The target is a GreA/GreB transcription elongation factor C-terminal domain-containing protein from Rhodothermales.

Target sequence: MSRGFKKEEAPEDPIVVPPRAPLPAGVPNYVTPRGEGLLRDELAALDAERSALSSGGGEETQRKREITAVGEKIRLLRQRLAQTQVVDPERQKPGVARFGAHVTLSAADGNTRSVQIVGVDEADAARGLVAFTSPIARAVSGKSVGDAVVLKAGGTEEHLVVMSVAYGEAPEA

Starting binder sequence: SKEELEFALFVLKKNKGLSLEEQKVVFNKFKKIFKGIKEEILELIKKGKVKEGWDKMIKYVEELLKQ

Here is the predicted structure of the unmutated complex.
Amino acid sequence: MSRGFKKEEAPEDPIVVPPRAPLPAGVPNYVTPRGEGLLRDELAALDAERSALSSGGGEETQRKREITAVGEKIRLLRQRLAQTQVVDPERQKPGVARFGAHVTLSAADGNTRSVQIVGVDEADAARGLVAFTSPIARAVSGKSVGDAVVLKAGGTEEHLVVMSVAYGEAPEA
Amino acid sequence: SKEELEFALFVLKKNKGLSLEEQKVVFNKFKKIFKGIKEEILELIKKGKVKEGWDKMIKYVEELLKQ
Repeated sequence: MSRGFKKEEAPEDPIVVPPRAPLPAGVPNYVTPRGEGLLRDELAALDAERSALSSGGGEETQRKREITAVGEKIRLLRQRLAQTQVVDPERQKPGVARFGAHVTLSAADGNTRSVQIVGVDEADAARGLVAFTSPIARAVSGKSVGDAVVLKAGGTEEHLVVMSVAYGEAPEA
Repeated sequence: SKEELEFALFVLKKNKGLSLEEQKVVFNKFKKIFKGIKEEILELIKKGKVKEGWDKMIKYVEELLKQ
């Protein structure tokens, strides 16, 4: 790099971070109390990471890129938090499946499936946490014990009956 | 068992008056119970006779509970 000129380097690639879980336009970011806590914990962790990078040693160009990436993650998370609405399970109608509900469903073969309807950031299929925007959450919305449910996803059709609807902390396995 | 028949009757009465789609769900859920009238129910479903289908299934379970 000559000292008499601006260095001719390839333009740096834009800082691109993974997008957050999708939320349809105009839909509030509904969260459980646990889900709100997780978002706030994530923000605190990102703030701590940015502070550590700002005070750290090492290669300056790489550190600046990392700070910019963390800053973008913080911006996206703050934007998500600004549209966040906590749904208190105490205010939900008992026995009717809405946001935050723990729902148990039974298929024709007697197999059961349990889900909790949660926010898009809290969703985890392996744990039975389904986003309120998912096909199964929409199929059970407004249902109560004994109601028939038709779940159409992936070109298949499931026939389910609601076995239970509860709010609050589920018993741990 | 008596408990299974009572739950089936509850489910049938709760979903009575709903569409053919929900009727298929309830029929399939309790198809072991309906084994004795399976062909009759399937024919009503095929013909789209929704009200008759609900009434037939309910009456059948009520009769089983009297035994």

All structures here are predicted, and every verdict on binding is computed from them rather than measured.

## Step 1: F7T and N28A

The reference, the best design so far, is initially the starting binder. Its F7, in helix 1, packs against target M163, and its N28, in helix 2, hydrogen-bonds to target H159. Should F7T with N28A bind worse than the reference?

Prediction: Yes, far worse. The variant cannot be placed reliably on the target. Losing the large ring, the hydrogen-bonding amide or both may be responsible.

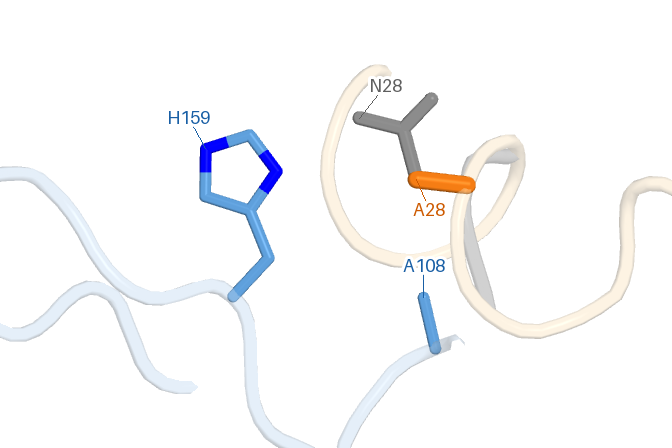
N28A overlaid on the reference pose near A108 and H159, with the old side chain gray, the new one orange and target residues blue. In every panel, a dashed line is a polar contact in that particular model; the text counts only contacts that most of the models share.

## Step 2: V11K and K29R

Binder V11 (helix 1) and K29 (helix 2) both lie against target V161, and K29 also hydrogen-bonds to target S106. Are V11K and K29R likely to reinforce the interaction?

Prediction: No, they likely undermine it severely. No dependable binding mode emerges. Lysine may bring an unwelcome charge to a nonpolar contact, though the bulkier arginine could also contribute.

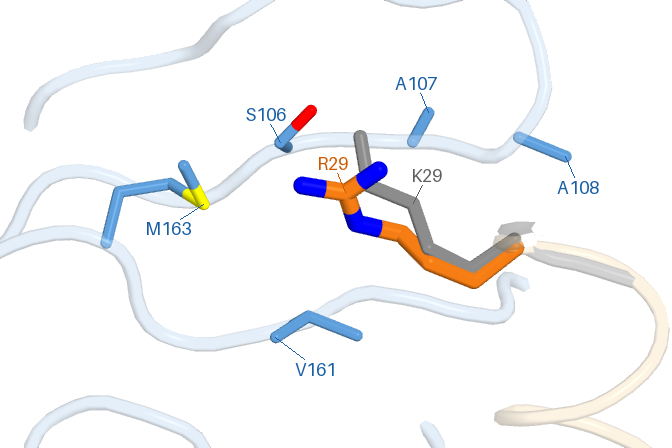
K29R overlaid on the reference pose near target S106, A108, V161 and M163.

## Step 3: F10I and K29E

Binder F10, in helix 1, rests on target V145, while K29 meets target S106 and V161. Where does F10I with K29E belong: stronger binder, weaker binder or no change?

Prediction: A much weaker binder, with an uncertain position on the target. Reversing the charge at 29 is one possible cause; another is isoleucine, whose branch near the backbone may fit this helix poorly.

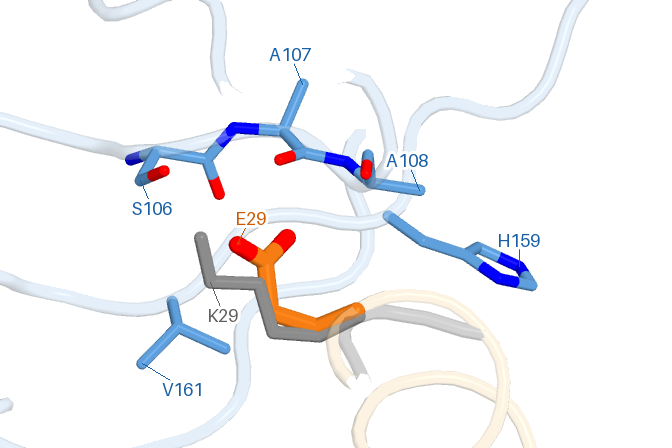
K29E overlaid on the reference pose near target S106, H159 and V161.

## Step 4: F7Y and N15Y

Binder F7 contacts target M163, and N15, in helix 1, hydrogen-bonds to the backbone of target G146 and A148. Would F7Y with N15Y bind worse than the reference?

Prediction: Yes, by a wide margin, and the docking is unreliable. Tyrosine probably cannot reproduce a short amide's close approach to the backbone, although the hydroxyl added at 7 may matter too.

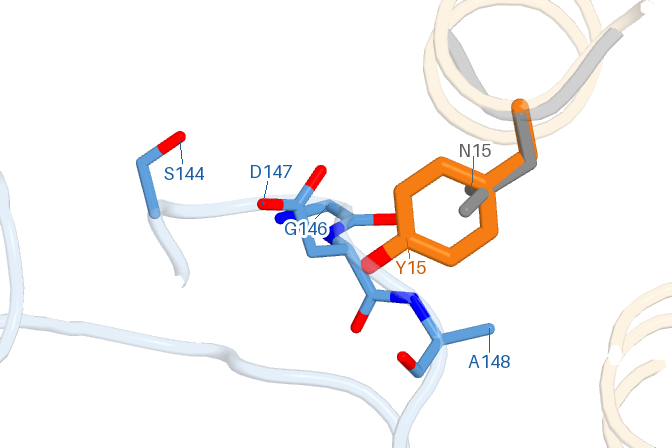
N15Y overlaid on the reference pose near target G146, D147 and A148.

## Step 5: E21V and N28D

In binder helix 2, E21 touches target V150, forms a salt bridge with target K152 and sits near the like charge of target E157. Binder N28 bonds to target H159. Do E21V and N28D strengthen the interaction?

Prediction: No, they likely weaken it greatly, leaving no trustworthy pose. Valine removes a possible repulsion but also the salt bridge, while aspartate replaces a neutral amide with a charge. Their effects cannot be separated.

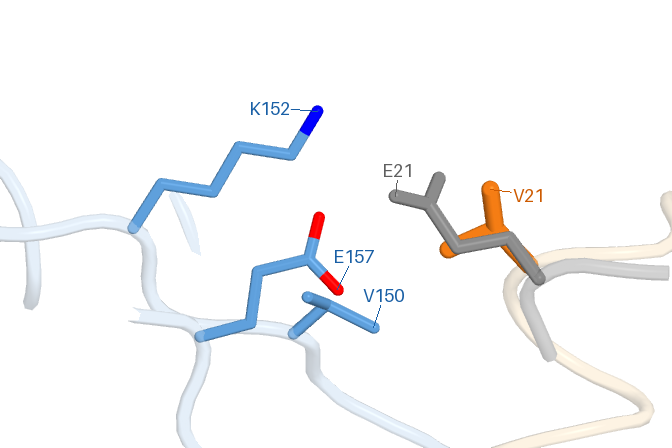
E21V with target V150, K152 and E157.

## Step 6: K29P and V50I

Binder K29 contacts target S106 and V161, whereas V50, in helix 4, has no consistent target contact. Does K29P with V50I give a stronger binder, a weaker one or no change?

Prediction: A weaker binder, without a well-defined placement. Proline is the likelier cause, since it disrupts helices and has no side-chain group to bond with target S106, but V50I is not tested alone.

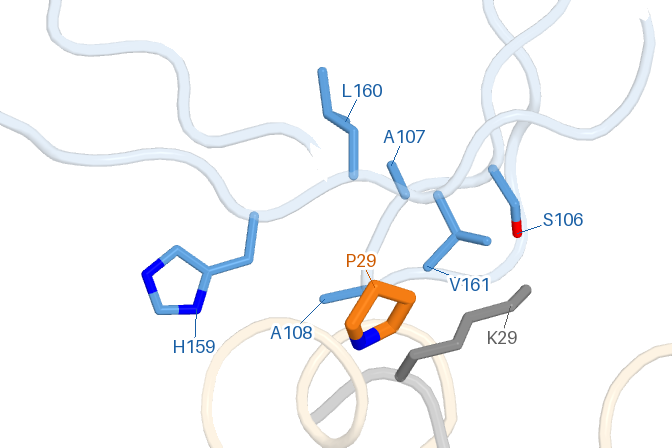
K29P with target S106, H159, V161 and their neighbors.

## Step 7: N15D and V25A

Binder N15 bonds to the target backbone at G146 and A148, and V25, in helix 2, packs against target A148 and H159. Should we expect worse binding from N15D with V25A?

Prediction: Yes, much worse. The modelled arrangement is too uncertain to read. Aspartate cannot donate a side-chain hydrogen bond to a backbone carbonyl, and alanine offers less packing surface; either could explain the loss.

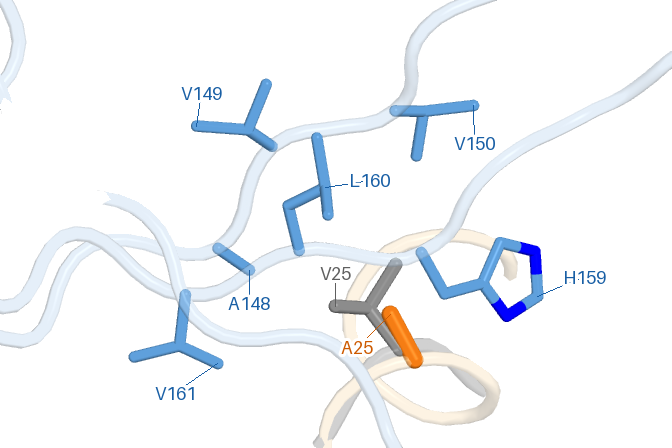
V25A overlaid on the reference pose near target A148, H159 and V161.

## Step 8: F7L and V11M

Binder F7 and V11, a helical turn apart, cover target M163 and V161 respectively. Is the interaction likely to be reinforced by F7L and V11M?

Prediction: No, it is likely badly undermined, and no convincing complex forms in the model. Both replacements are hydrophobic, which suggests that shape matters here: leucine lacks the flat ring, and methionine is longer than valine.

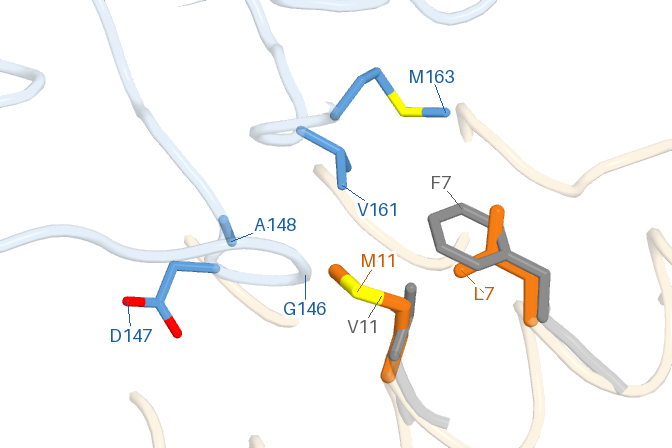
V11M and F7L overlaid on the reference pose near target G146, V161 and M163.

## Step 9: K14Y and K24A

Binder K14, in helix 1, hydrogen-bonds to target S144 and the V145 backbone, lies against G146 and forms a salt bridge with D147. Binder K24, in helix 2, only grazes target H159. Which bin suits K14Y with K24A: stronger, weaker or unchanged?

Prediction: Far weaker, with no reliable pose. K14Y is the main suspect, because tyrosine cannot replace a flexible, positive side chain that serves both backbone and aspartate. K24A may add to the cost.

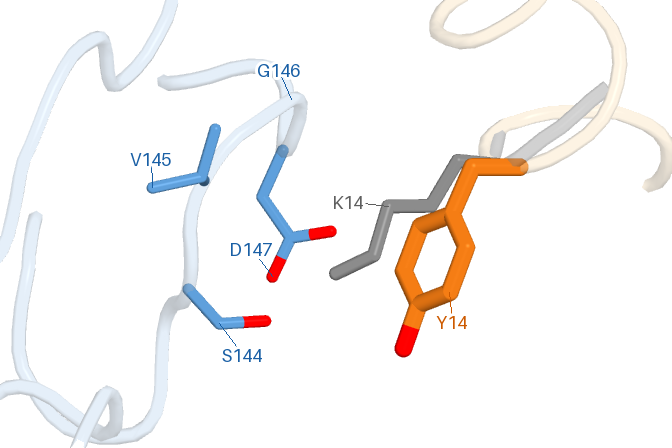
K14Y overlaid on the reference pose near target S144, V145, G146 and D147.

## Step 10: F7L and V25K

Binder F7 sits on target M163, and V25 on target A148 and H159. Should F7L with V25K fall below the reference in binding?

Prediction: Yes, far below, and its placement is doubtful. A long, charged lysine may not fit where compact valine packs. However, F7L also appears in step 8 and could be costly itself.

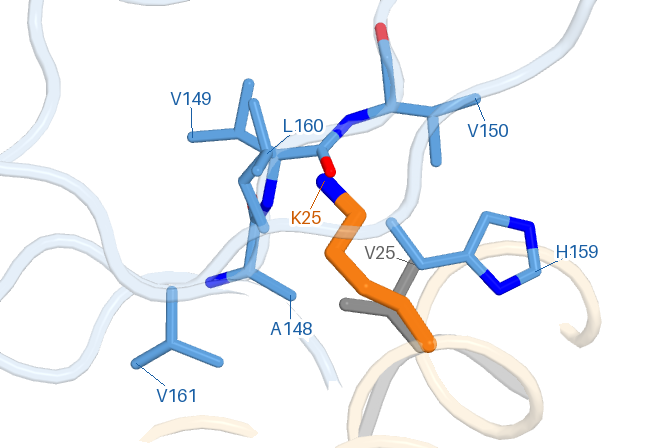
V25K overlaid on the reference pose near target A148, H159 and V161.

## Step 11: F10L and K29H

Binder F10 packs against target V145, while K29 bonds to target S106 and touches V161. Are F10L and K29H likely to reinforce the interaction?

Prediction: Yes, likely reinforced. This variant becomes the reference, carrying both substitutions forward.

The binder shifts on the target. H29 keeps the hydrogen bond to target S106 and packs against S106 and M163, while L10 only brushes target V145. Binder F7 now reaches target V145, E21 meets H159 and E22 meets V161. Binder E21 leaves target V150 and K152, and N15 loses its bond to target A148. Histidine may suit this spot by combining a polar group with a flat packing face, but the gain belongs to the pair.

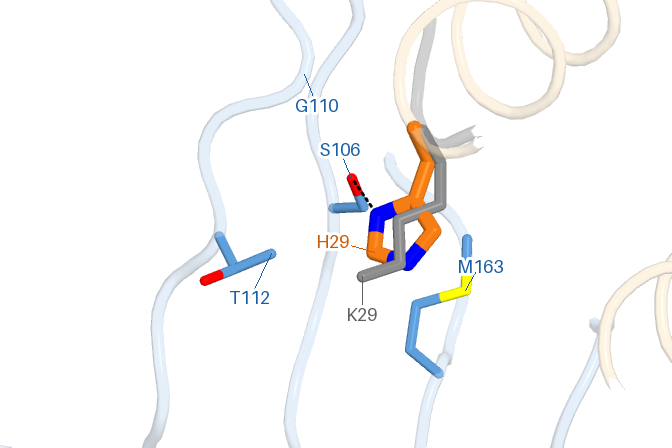
K29H, with the old binder overlaid on the new pose, near target S106, G110, T112 and M163.

## Step 12: K14N and V25N

Binder K14 still engages target S144 through D147, and V25 now nestles against target S106, A107, A108 and V161. Do K14N and V25N make a stronger binder, a weaker one or no difference?

Prediction: A much weaker binder, lacking a credible pose. Asparagine at 14 cannot form the salt bridge, and at 25 it puts a polar amide into a largely nonpolar contact. Both plausibly hurt.

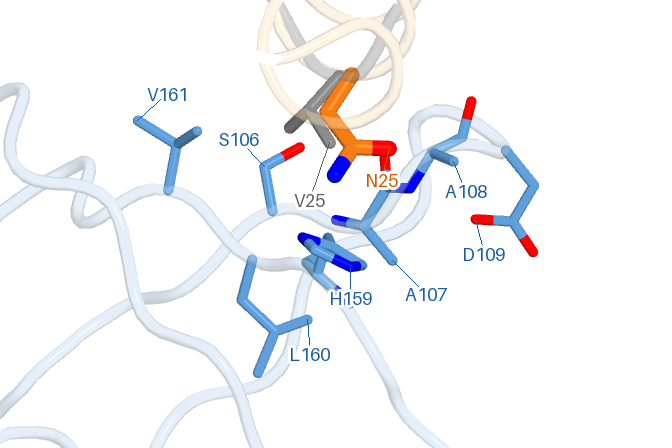
V25N overlaid on the reference pose near target S106, A107, A108 and V161.

## Step 13: L18V and E22T

Binder L18, in a loop, lightly touches target A148. Binder E22, in helix 2, packs against target A148 and V161 and hydrogen-bonds to H159. Should L18V with E22T bind worse than the reference?

Prediction: No, it should bind better. Both substitutions are carried into the new reference.

V18 has no lasting target contact, and T22 merely skims target A148, H159 and V161. Binder V11 gains packing on target G146, while K14 loses its bond to target S144 and V26 eases off target V161. These contacts do not readily explain the gain; perhaps smaller side chains, or one less charge, let the helices settle better.

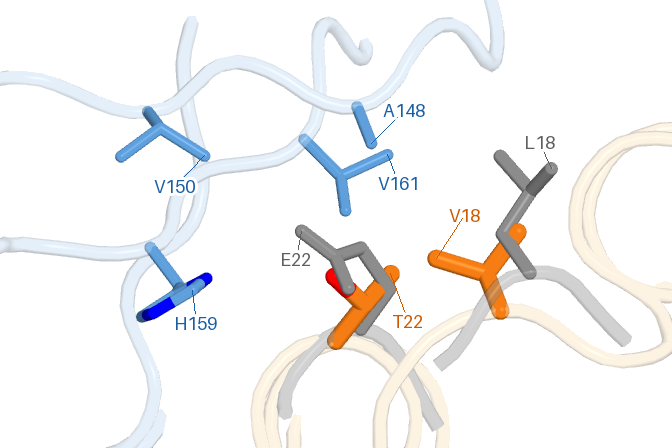
E22T and L18V with target A148, V150, H159 and V161.

## Step 14: L10A and V25I

Binder L10 now makes no regular target contact, while V25 packs against target S106, A107, A108 and V161. Would L10A with V25I strengthen the interaction?

Prediction: No, they would likely weaken it. A10 stays clear of the target, and I25 keeps valine's partners while adding target H159 and L160. More contact need not mean better fit: isoleucine may crowd the site, or alanine may give the binder's own fold less support.

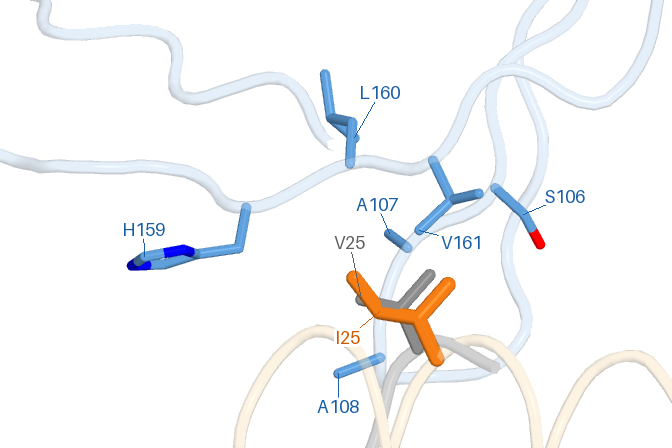
V25I with target S106, A107, A108, H159, L160 and V161.

## Step 15: T22V and H29S

Binder T22 skims target A148, H159 and V161, and H29 bonds to target S106 while packing on S106 and M163. How would you sort T22V with H29S: stronger, weaker or no change?

Prediction: Essentially no change, so the reference stays. V22 packs against target A148, and S29 retains the S106 hydrogen bond and M163 contact. Binder N28 gains contact with target D109, and F30 with target M163. A ring at 29 therefore seems dispensable, though these gains may offset a loss.

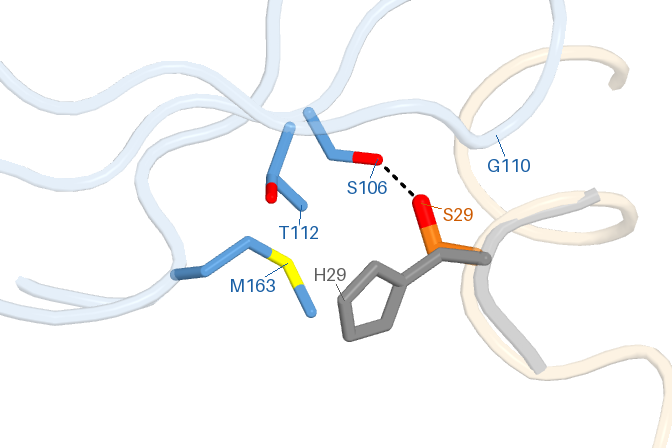
H29S with target S106, G110, T112 and M163.

## Step 16: K24R and V26E

In binder helix 2, K24 just reaches target A108 and V26 just reaches target V161. Should K24R with V26E bind worse than the reference?

Prediction: Yes, far worse. R24 and E26 make the same faint contacts, which leaves the drop unexplained. Glutamate may be unfavorable beside nonpolar target V161 or within the binder's fold, but arginine cannot be excluded.

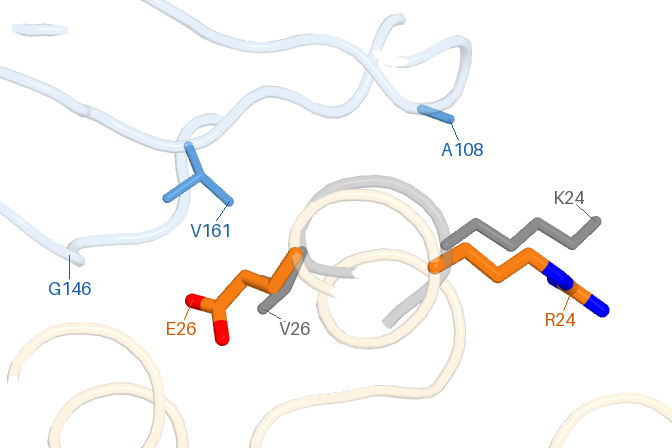
V26E and K24R with target A108, G146 and V161.

## Step 17: K24R and H29E

Binder K24 grazes target A108, while H29 bonds to target S106 and packs on S106 and M163. Are K24R and H29E likely to reinforce the interaction?

Prediction: No, they likely undermine it heavily. Yet R24 still grazes target A108, E29 keeps the S106 bond and M163 contact, and binder N15 regains its bond to the target A148 backbone. A negative charge at 29 may be costly, consistent with step 3, but K24R, shared with step 16, is also a suspect.

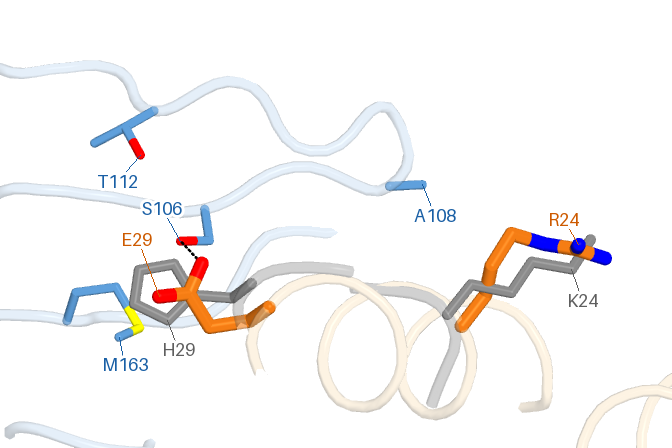
H29E and K24R with target S106, A108, T112 and M163.

## What the target wants

The best design comes from step 13 and carries F10L, L18V, E22T and K29H. It is predicted to bind far better than the starting binder, with a confidently modelled interface.

Final binder sequence: SKEELEFALLVLKKNKGVSLETQKVVFNHFKKIFKGIKEEILELIKKGKVKEGWDKMIKYVEELLKQ

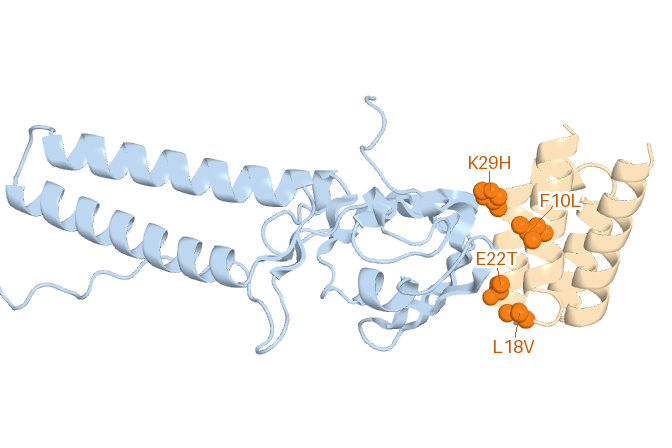
The final complex, with the target pale blue, the binder pale orange and the substituted side chains as orange spheres.

The predictions favor two binder helices resting on the target's strands and adjoining loops. Because substitutions come in pairs, each preference is an inference.

In helix 1, they favor phenylalanine at 7 over target V145 and M163, and compact valine at 11 against G146. Lysine at 14 pairs with target D147 and bonds to the V145 backbone, while asparagine at 15 bonds to the G146 backbone.

In helix 2, they favor valine at 25 against target S106, A107, A108 and V161; variants with smaller, larger or polar replacements all fare worse. Position 29 seems to suit a neutral hydrogen-bonding side chain, histidine or serine, beside target S106 and M163. Binder E21 packs on target H159, and N28 bonds to the target A108 backbone. At 22, small, uncharged threonine or valine appears sufficient.

The predictions argue against losing K14 or N15, replacing F7, adding charge at 11, 25 or 26, and placing glutamate or proline at 29. K24R also warrants caution, and extra contacts alone do not ensure better predicted binding.